Nanobody mutations against a polymerase beta nucleotidyltransferase domain

The target is a polymerase beta nucleotidyltransferase domain-containing protein from the bacterial candidate phyla, and the sequence used here may be just one domain of it.

Target sequence: MAKMPQRSNVRKISLFGSRLHGDFSDTSDIDLLLELAEPVGYFELVRMQDYFEESLGEKVDLVEPEALSKYFRSQVLAEAEPIYEG

Starting nanobody: QVQLVESGGGLVQAGGSLRLSCAASERILGLYTLGWFRQAPGKEREFVAAIQWLTGKTDYADSVKGRFTISRDNNKNTISLQMNSLKPEDTAVYYCAAQDLLPNEKDEGDYDHWGQGTQVTVSS

Backbone model:
């Protein structure tokens, strides 16, 4: 079984969004905040997202901090729960 | 490093129940998968059950489905294995194991952290 793509490049993964607060429906995505040591391209992000979806068995939205709205970024970062630290 | 400590093993009559517990030395992060493996004398260690910490999703070996239940307790930083309808063939040393990523949950080679094991003996 293949390991997580970009494993050595991942500094931290955190849970945020509705799954963290319990404000979700059965169709809610798992929102993961991805912090990398070095940026990666779109193809690698898709590979990582596919890995998490296959492993967790649920739809995953993989987001880097820079992609968050500046109006909500600090709140998300403050509330996110770490689920992996490299 | 996370350290795992099993408890709850012992001697029980066939048809009886036991509940195993496994405590982790550090907070279990969401991308951990924790599981139970067992090894009977003269046999290879085999998968029993696993639980994904983040989602709570579980998986079981066919030989224990319907009789064993794995669970997690976030507040106590533990997993448990409730073993019902025990049979003599369930006699083994039971090991708690953890992996800090989302690898193959049934493959013992993907687990990086192991407890020392707890003996379960089921008498006929």
């Amino acid at each position: 079984m293949a390991k997580m793509p970009q494993r050595s490049n991942v500094r931290k993964i955190s849970l945020f969004g509705s799954r963290l607060h319990g404000d979700f429906s059965d169709t809610s995505d798992i929102d993961l905040l991805l912090e990398l040591a070095e940026p990666v391209g779109y193809f690698e992000l898709v590979r990582m997202q596919d890995y998490f979806e296959e492993s967790l068995g649920e739809k995953v939205d993989l987001v880097e901090p820079e992609a968050l709205s500046k109006y909500f970024r600090s709140q998300v970062l403050a509330e996110a729960e770490p689920i992996y630290e490299g | 490093q996370v350290q795992l400590v099993e408890s709850g093993g012992g001697l029980v009559q066939a048809g009886g129940s036991l509940r195993l517990s496994c405590a982790a030395s550090e907070r279990i992060l969401g991308l951990y998968t924790l599981g139970w493996f067992r090894q009977a004398p003269g046999k290879e260690r085999e998968f029993v059950a696993a639980i994904q910490w983040l989602t709570g999703k579980t998986d079981y070996a066919d030989s224990v489905k319907g009789r064993f239940t794995i669970s997690r307790d976030n507040n106590k930083n533990t997993i448990s294995l409730q073993m019902n309808s025990l049979k003599p063939e369930d006699t083994a040393v039971y090991y708690c194991a953890a992996q800090d990523l989302l690898p193959n949950e049934k493959d013992e080679g993907d687990y990086d952290h192991w407890g020392q094991g707890t003996q379960v003996t089921v008498s006929s």

The site spans the target's N-terminal region, a helix carrying Y51, F52, S55 and L56, and strands carrying I13 and E81 through E85. At the start, the nanobody's CDR1 lies along I83 and Y84, CDR2 meets S55 and L56, and CDR3 reaches from that helix to M4 and R7. Numbering is sequential along each chain, with no antibody scheme.

All structures and outcomes here are computed predictions, and none comes from an assay. Each design is built on and compared with the incumbent, the best design so far.

The first design combines G to S at position 30 and L to R at position 31, both in CDR1, with L to H at position 102 in CDR3. Predicted affinity falls sharply. The model cannot place the nanobody reliably, so there are no new contacts to read. Originally, L31 sits among the target's I13, F52, I83 and Y84, and L102 against its F52, S55 and L56. Charged or polar groups plausibly suit these greasy surfaces poorly, but no single mutation can be blamed.

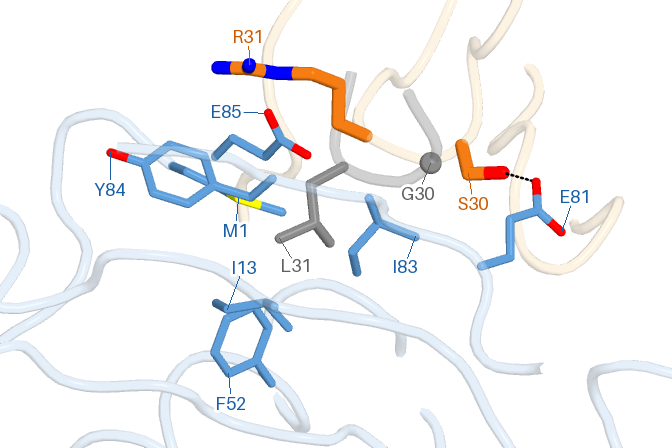
L to R at position 31 and G to S at position 30 near target I13, F52, I83 and Y84, with old side chains gray, new ones orange and target residues blue. Only one of the repeated predictions is pictured each time, with dashes for its possible hydrogen bonds; a bond that most other predictions lack is treated as absent in the text.

With only L to V at position 31, the modelled interface deteriorates. Valine keeps the backbone hydrogen bond to target I83 and still touches I83 and Y84, but no longer reaches I13 or F52. Binder L102 also loses its hydrogen bond to target Y51. This patch seems to need leucine's length as well as its hydrophobicity.

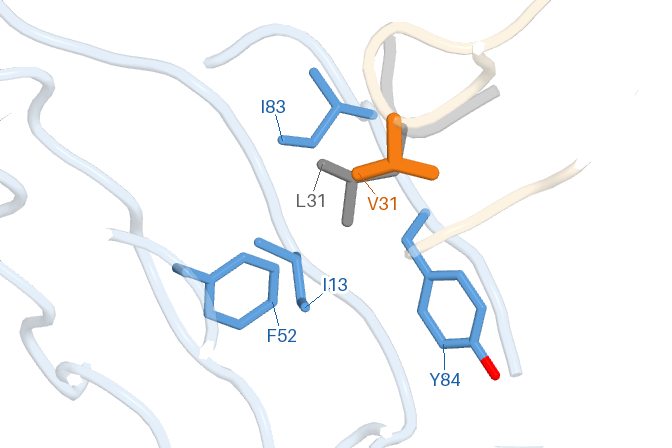
L to V at position 31, with target I13, F52, I83 and Y84.

Next come T to V at position 55 in CDR2, and L to F at position 101 and L to G at position 102 in CDR3. Predicted affinity increases, making this the incumbent. V55 rests against target L56 and E58, where threonine only grazed L56. F101 keeps the target's M4 and Y84, gives up R7, and takes over Y51, F52 and S55 from the removed L102 side chain. Binder L31 now reaches target L56, and binder K57 hydrogen bonds to the backbone of target S55. Glycine may make room for this rearrangement, though the credit belongs to the set.

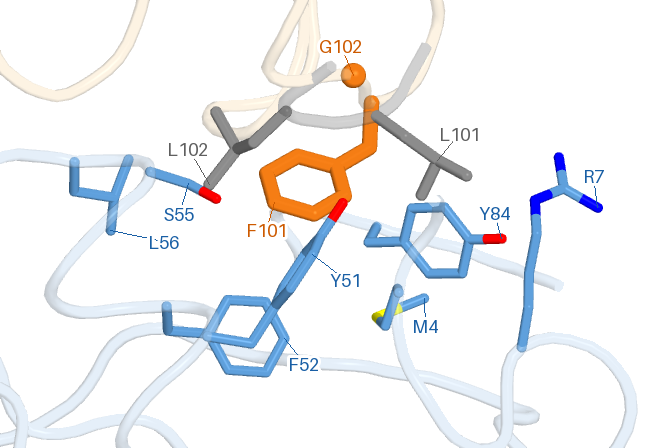
L to F at position 101 and L to G at position 102, with target M4, Y51, F52, S55 and Y84.

Combining L to I at position 29 in CDR1, K to G at position 57 in CDR2 and F to L at position 101 is expected to hurt. I29 only brushes target I83, G57 drops the hydrogen bond to target S55, and L101 lies along the helix, away from target M4 and Y84. Binder I28 gains contact with the target strand, but binder R27 loses its salt bridge to E81. Any of these losses could matter.

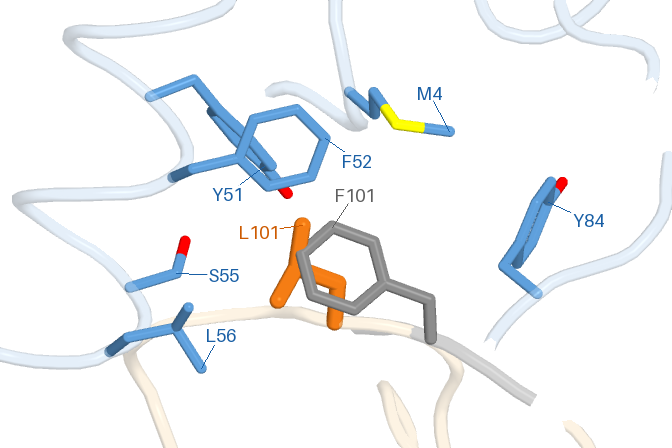
F to L at position 101, with target M4, Y51, F52, L56 and Y84.

P to V at position 103 in CDR3 gives what is expected to be a weaker binder. Proline sits against target M1 and Y51, whereas valine only skims A2, Y51 and S55. Binder N104 also loses its hydrogen bond to the backbone of target M1. Looser packing is a possible cause.

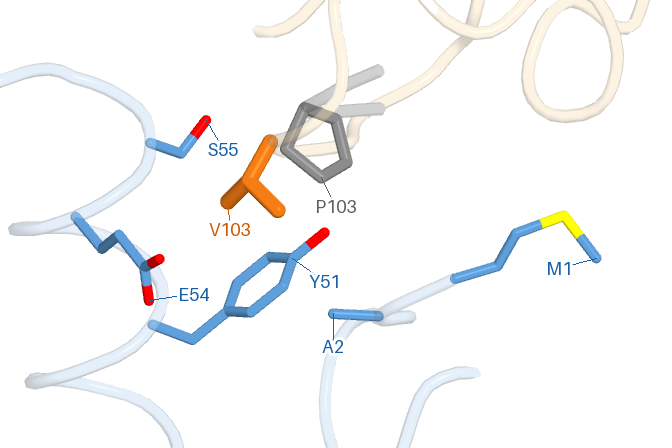
P to V at position 103, with target M1, A2, Y51 and S55.

After F to V at position 101, predicted affinity is essentially unchanged, and the incumbent stays. Valine holds target M4 and Y84 but lets go of the helix. Binder L31 picks up target F52 and binder P103 picks up E54, perhaps offsetting lost links to target E81 and M1. The aromatic ring looks dispensable.

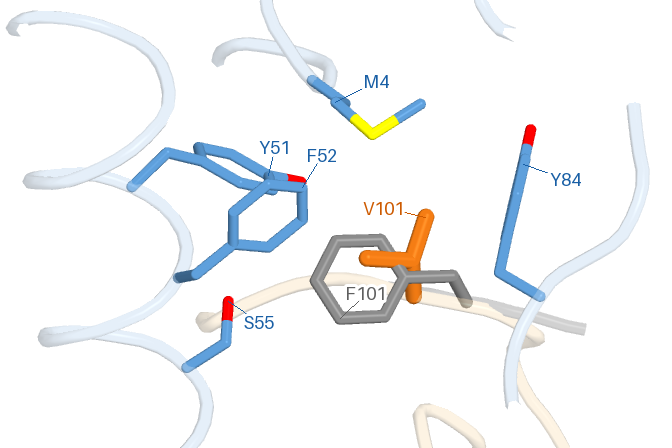
F to V at position 101, with target M4, Y51, F52 and Y84.

G to S at position 30, now on its own, makes the modelled interface deteriorate badly. Glycine lightly touches target I83, while serine grazes L15 and E81. Far along the chain, binder F101 loses target M4 and Y84, and binder P103 loses M1. Even a small side chain here appears to shift the whole nanobody, perhaps through crowding or a change in backbone shape.

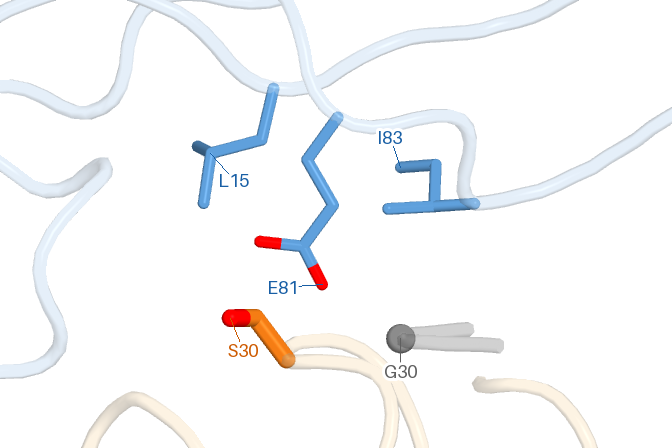
G to S at position 30, with target L15, E81 and I83.

For P to S at position 103, predicted affinity holds about level, and the mutation is not kept. Serine trades proline's packing against target M1 and Y51 for faint contact with K3 and Y51, and binder N104 again loses its hydrogen bond. These losses resemble valine's, so the contacts do not explain the different outcomes.

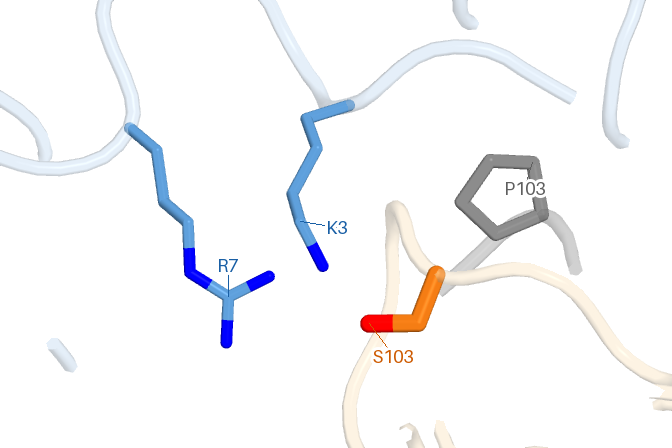
P to S at position 103, with the old binder laid onto the new pose near target K3 and R7.

Y to M at position 32 in CDR1 is expected to help, and this design becomes the incumbent. Neither residue makes steady contact with the target. Elsewhere, binder L54 gains target I30 and binder R72 and N74 gain target F24, while binder D100 loses a salt bridge to target R7. The benefit is presumably indirect, perhaps through how the loops settle.

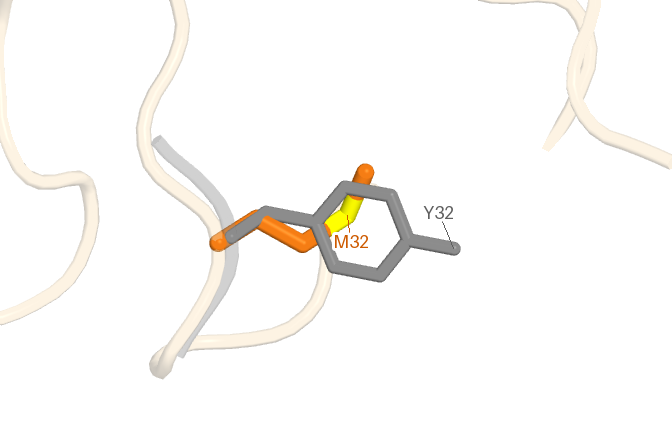
Y to M at position 32, with no target residue close enough to be drawn.

With L to N at position 29, predicted affinity decreases steeply. Asparagine still touches target I83 and even adds a hydrogen bond to its backbone. However, binder L31 loses its own backbone bond to I83, along with its packing against target I13 and Y84. The new polar contact seems to come at the cost of dislodging a more valuable neighbour.

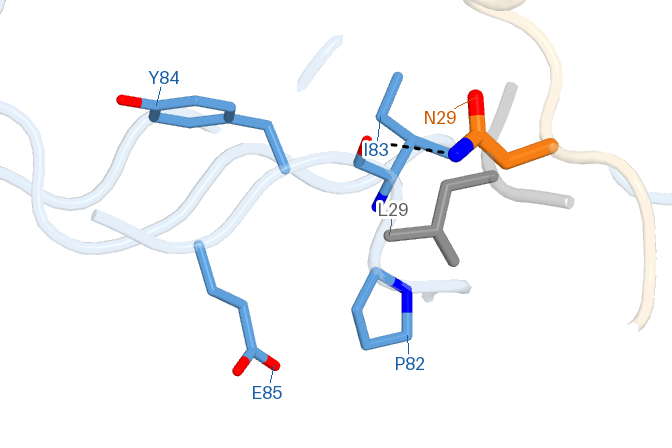
L to N at position 29, with target P82, I83, Y84 and E85.

N to T at position 104 in CDR3 yields a design expected to be a weaker binder. Asparagine lies against target M1 and hydrogen bonds to its backbone, while the shorter threonine makes no lasting contact. Binder K57 also loses its bond to target S55, and the contacts from binder L54 and R72 disappear. Asparagine's reach may help seat the loop.

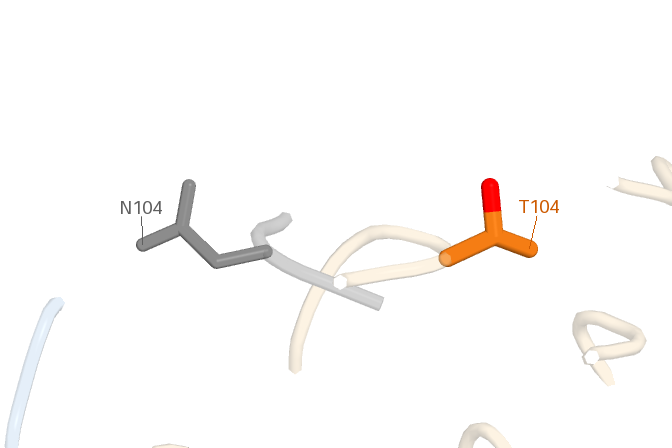
N to T at position 104, with the old binder laid onto the new pose and no target residue close enough to be drawn.

Another design joins L to F at position 54 in CDR2 with P to L at position 103 and N to L at position 104. Predicted affinity falls a long way. F54 adds target L15 and R19 to the existing I30 contact, but L103 moves from target M1 and Y51 to S55, and L104 comes away from M1. Binder K57 loses its hydrogen bond too. The extra hydrophobic contact apparently fails to cover these losses, though the individual effects cannot be separated.

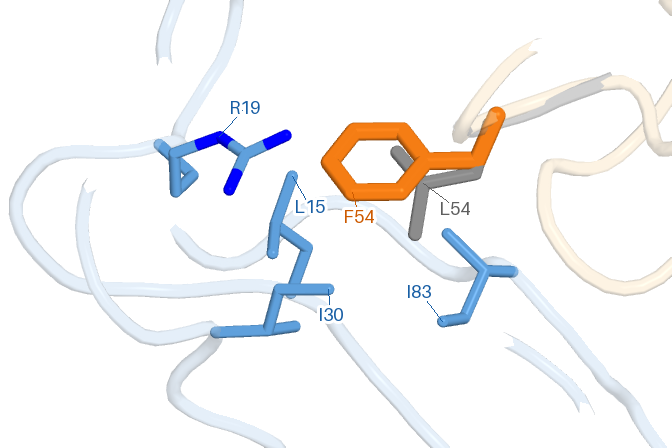
L to F at position 54, with target L15, R19 and I30.

F to V at position 101 returns, now on the incumbent carrying M32. The modelled interface improves, and the mutation is carried forward. Valine touches target M4, F52 and Y84, giving up Y51 and S55. Binder L29 gains target Y84, L31 gains F52 and L54 moves from I30 to L56, while the contacts with target F24 vanish. The smaller side chain may let CDR1 settle closer. Since the same swap was neutral earlier, its value seems to depend on the background.

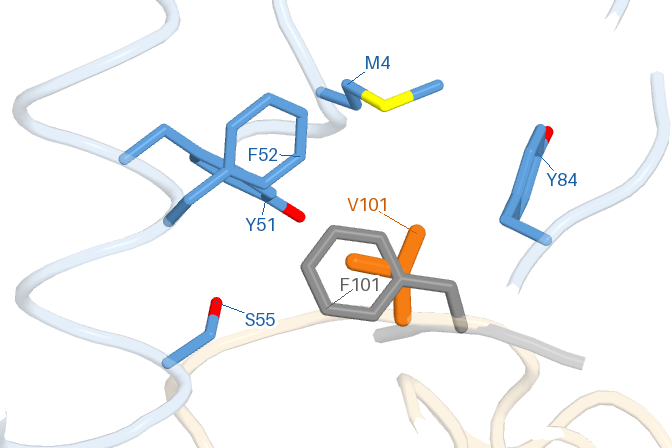
F to V at position 101, with target M4, Y51, F52, S55 and Y84.

With P to W at position 103, predicted affinity rises, giving a new incumbent. Tryptophan lies against target S55, replacing proline's contacts with M1, Y51 and E54. Binder K57 takes over contact with target L56 from binder L54. A broad ring may cover the helix surface well, but the contacts alone do not clearly account for the gain.

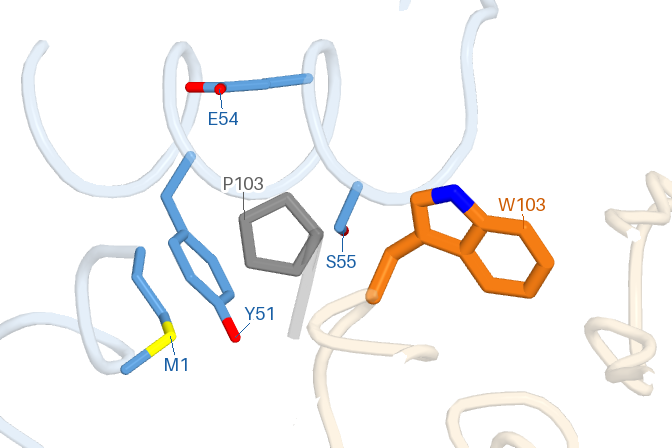
P to W at position 103, with target M1, Y51, E54 and S55.

D to R at position 110 in CDR3 leaves predicted affinity much as it was, so aspartate stays. Reversing the charge removes a salt bridge to target K3, but arginine hydrogen bonds to the backbone of target M1, as does binder N104. The target's N-terminus seems to accept alternative polar partners.

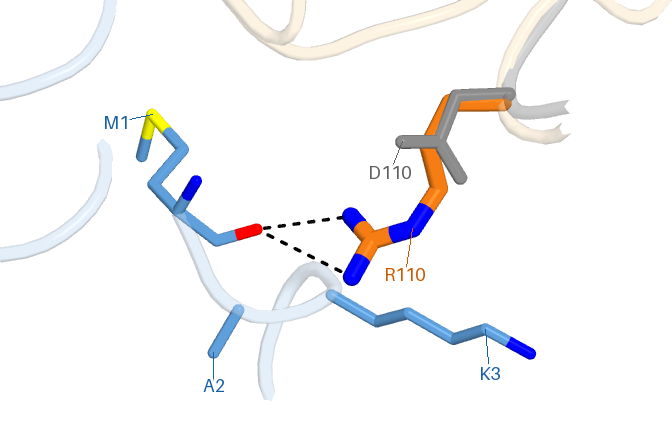
D to R at position 110, with target M1, A2 and K3.

G to F at position 30 is expected to hurt severely. Glycine sits lightly against target I83, and with phenylalanine the model finds no trustworthy binding arrangement. Together with the serine result, this suggests that the position needs glycine's small size or its backbone freedom.

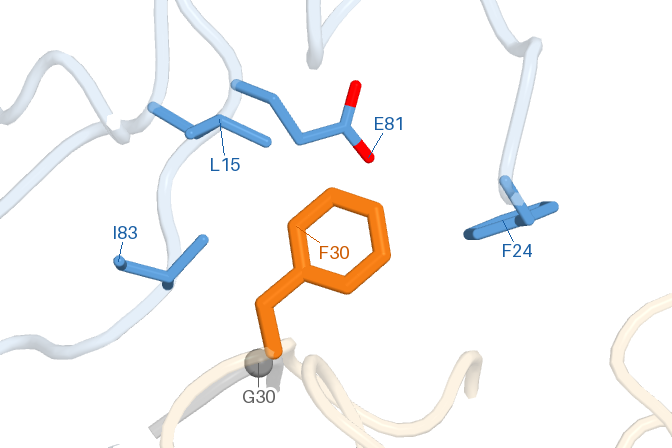
G to F at position 30, with target L15, F24, E81 and I83.

When G to H at position 102, D to S at position 107 and D to G at position 110 are combined in CDR3, predicted affinity decreases. H102 touches target M1 and S55 and forms a backbone hydrogen bond with Y51, more than glycine managed. But S107 loses a faint contact with target M1, G110 loses the salt bridge to K3, and binder W103 leaves target S55. Displacing the tryptophan or removing the acidic groups could be responsible.

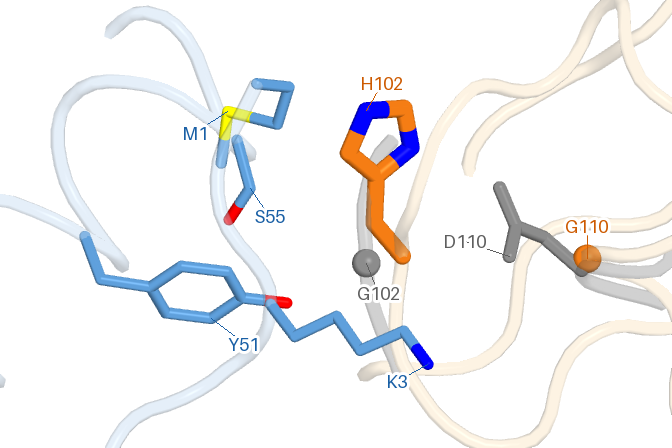
G to H at position 102 and D to G at position 110, with target M1, K3, Y51 and S55.

L to V at position 29, V to I at position 101 and D to G at position 112 in CDR3 together give what is expected to be a much weaker binder. I101 keeps valine's contacts with target M4 and Y84, and G112 loses only a glancing contact with R7. V29 keeps target I83 but loses Y84, as does binder L31. That points toward a loosened CDR1, although no mutation is isolated.

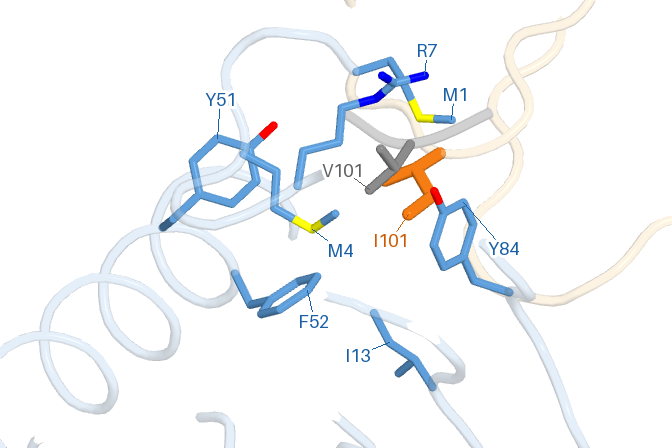
V to I at position 101, with target M4, F52 and Y84.

The best design overall carries Y to M at position 32, T to V at position 55, L to V at position 101, L to G at position 102 and P to W at position 103. Its predicted affinity is far above that of the start, and the model is confident in its interface.

Final nanobody: QVQLVESGGGLVQAGGSLRLSCAASERILGLMTLGWFRQAPGKEREFVAAIQWLVGKTDYADSVKGRFTISRDNNKNTISLQMNSLKPEDTAVYYCAAQDVGWNEKDEGDYDHWGQGTQVTVSS

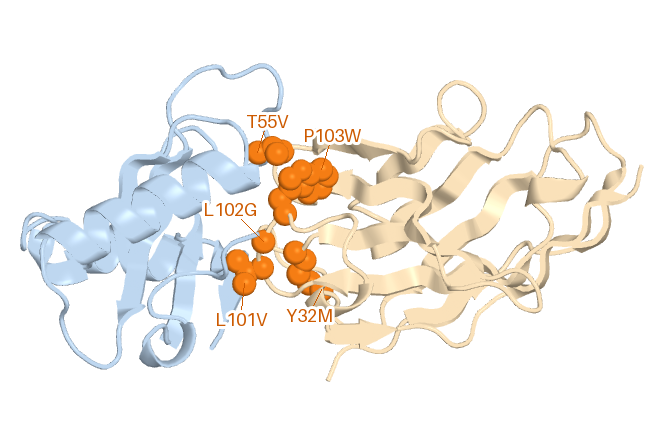
The final complex, with the target pale blue, the binder pale orange and side chains that differ from the start as orange spheres.

The predictions favor a binder that covers the target's hydrophobic patch of I13, F52, L56, I83 and Y84. CDR1 carries much of this, with leucine at 29, glycine at 30 and a leucine at 31 that also pairs its backbone with target I83. Methionine at 32 appears to help indirectly. In CDR3, they favor a compact valine at 101 against target M4 and Y84, tryptophan at 103 against S55, and asparagine at 104 beside M1. Binder V55 and G102 belong to the favored design but were introduced only as part of a set.

Around the edge, binder R27 pairs with target E81, K57 bonds to the helix backbone, and D110 pairs with K3, though that last salt bridge looks replaceable. The predictions argue against adding a side chain at 30, shortening 31 or 104, making 29 polar, or gaining contacts at the expense of CDR1's hold on the target strand.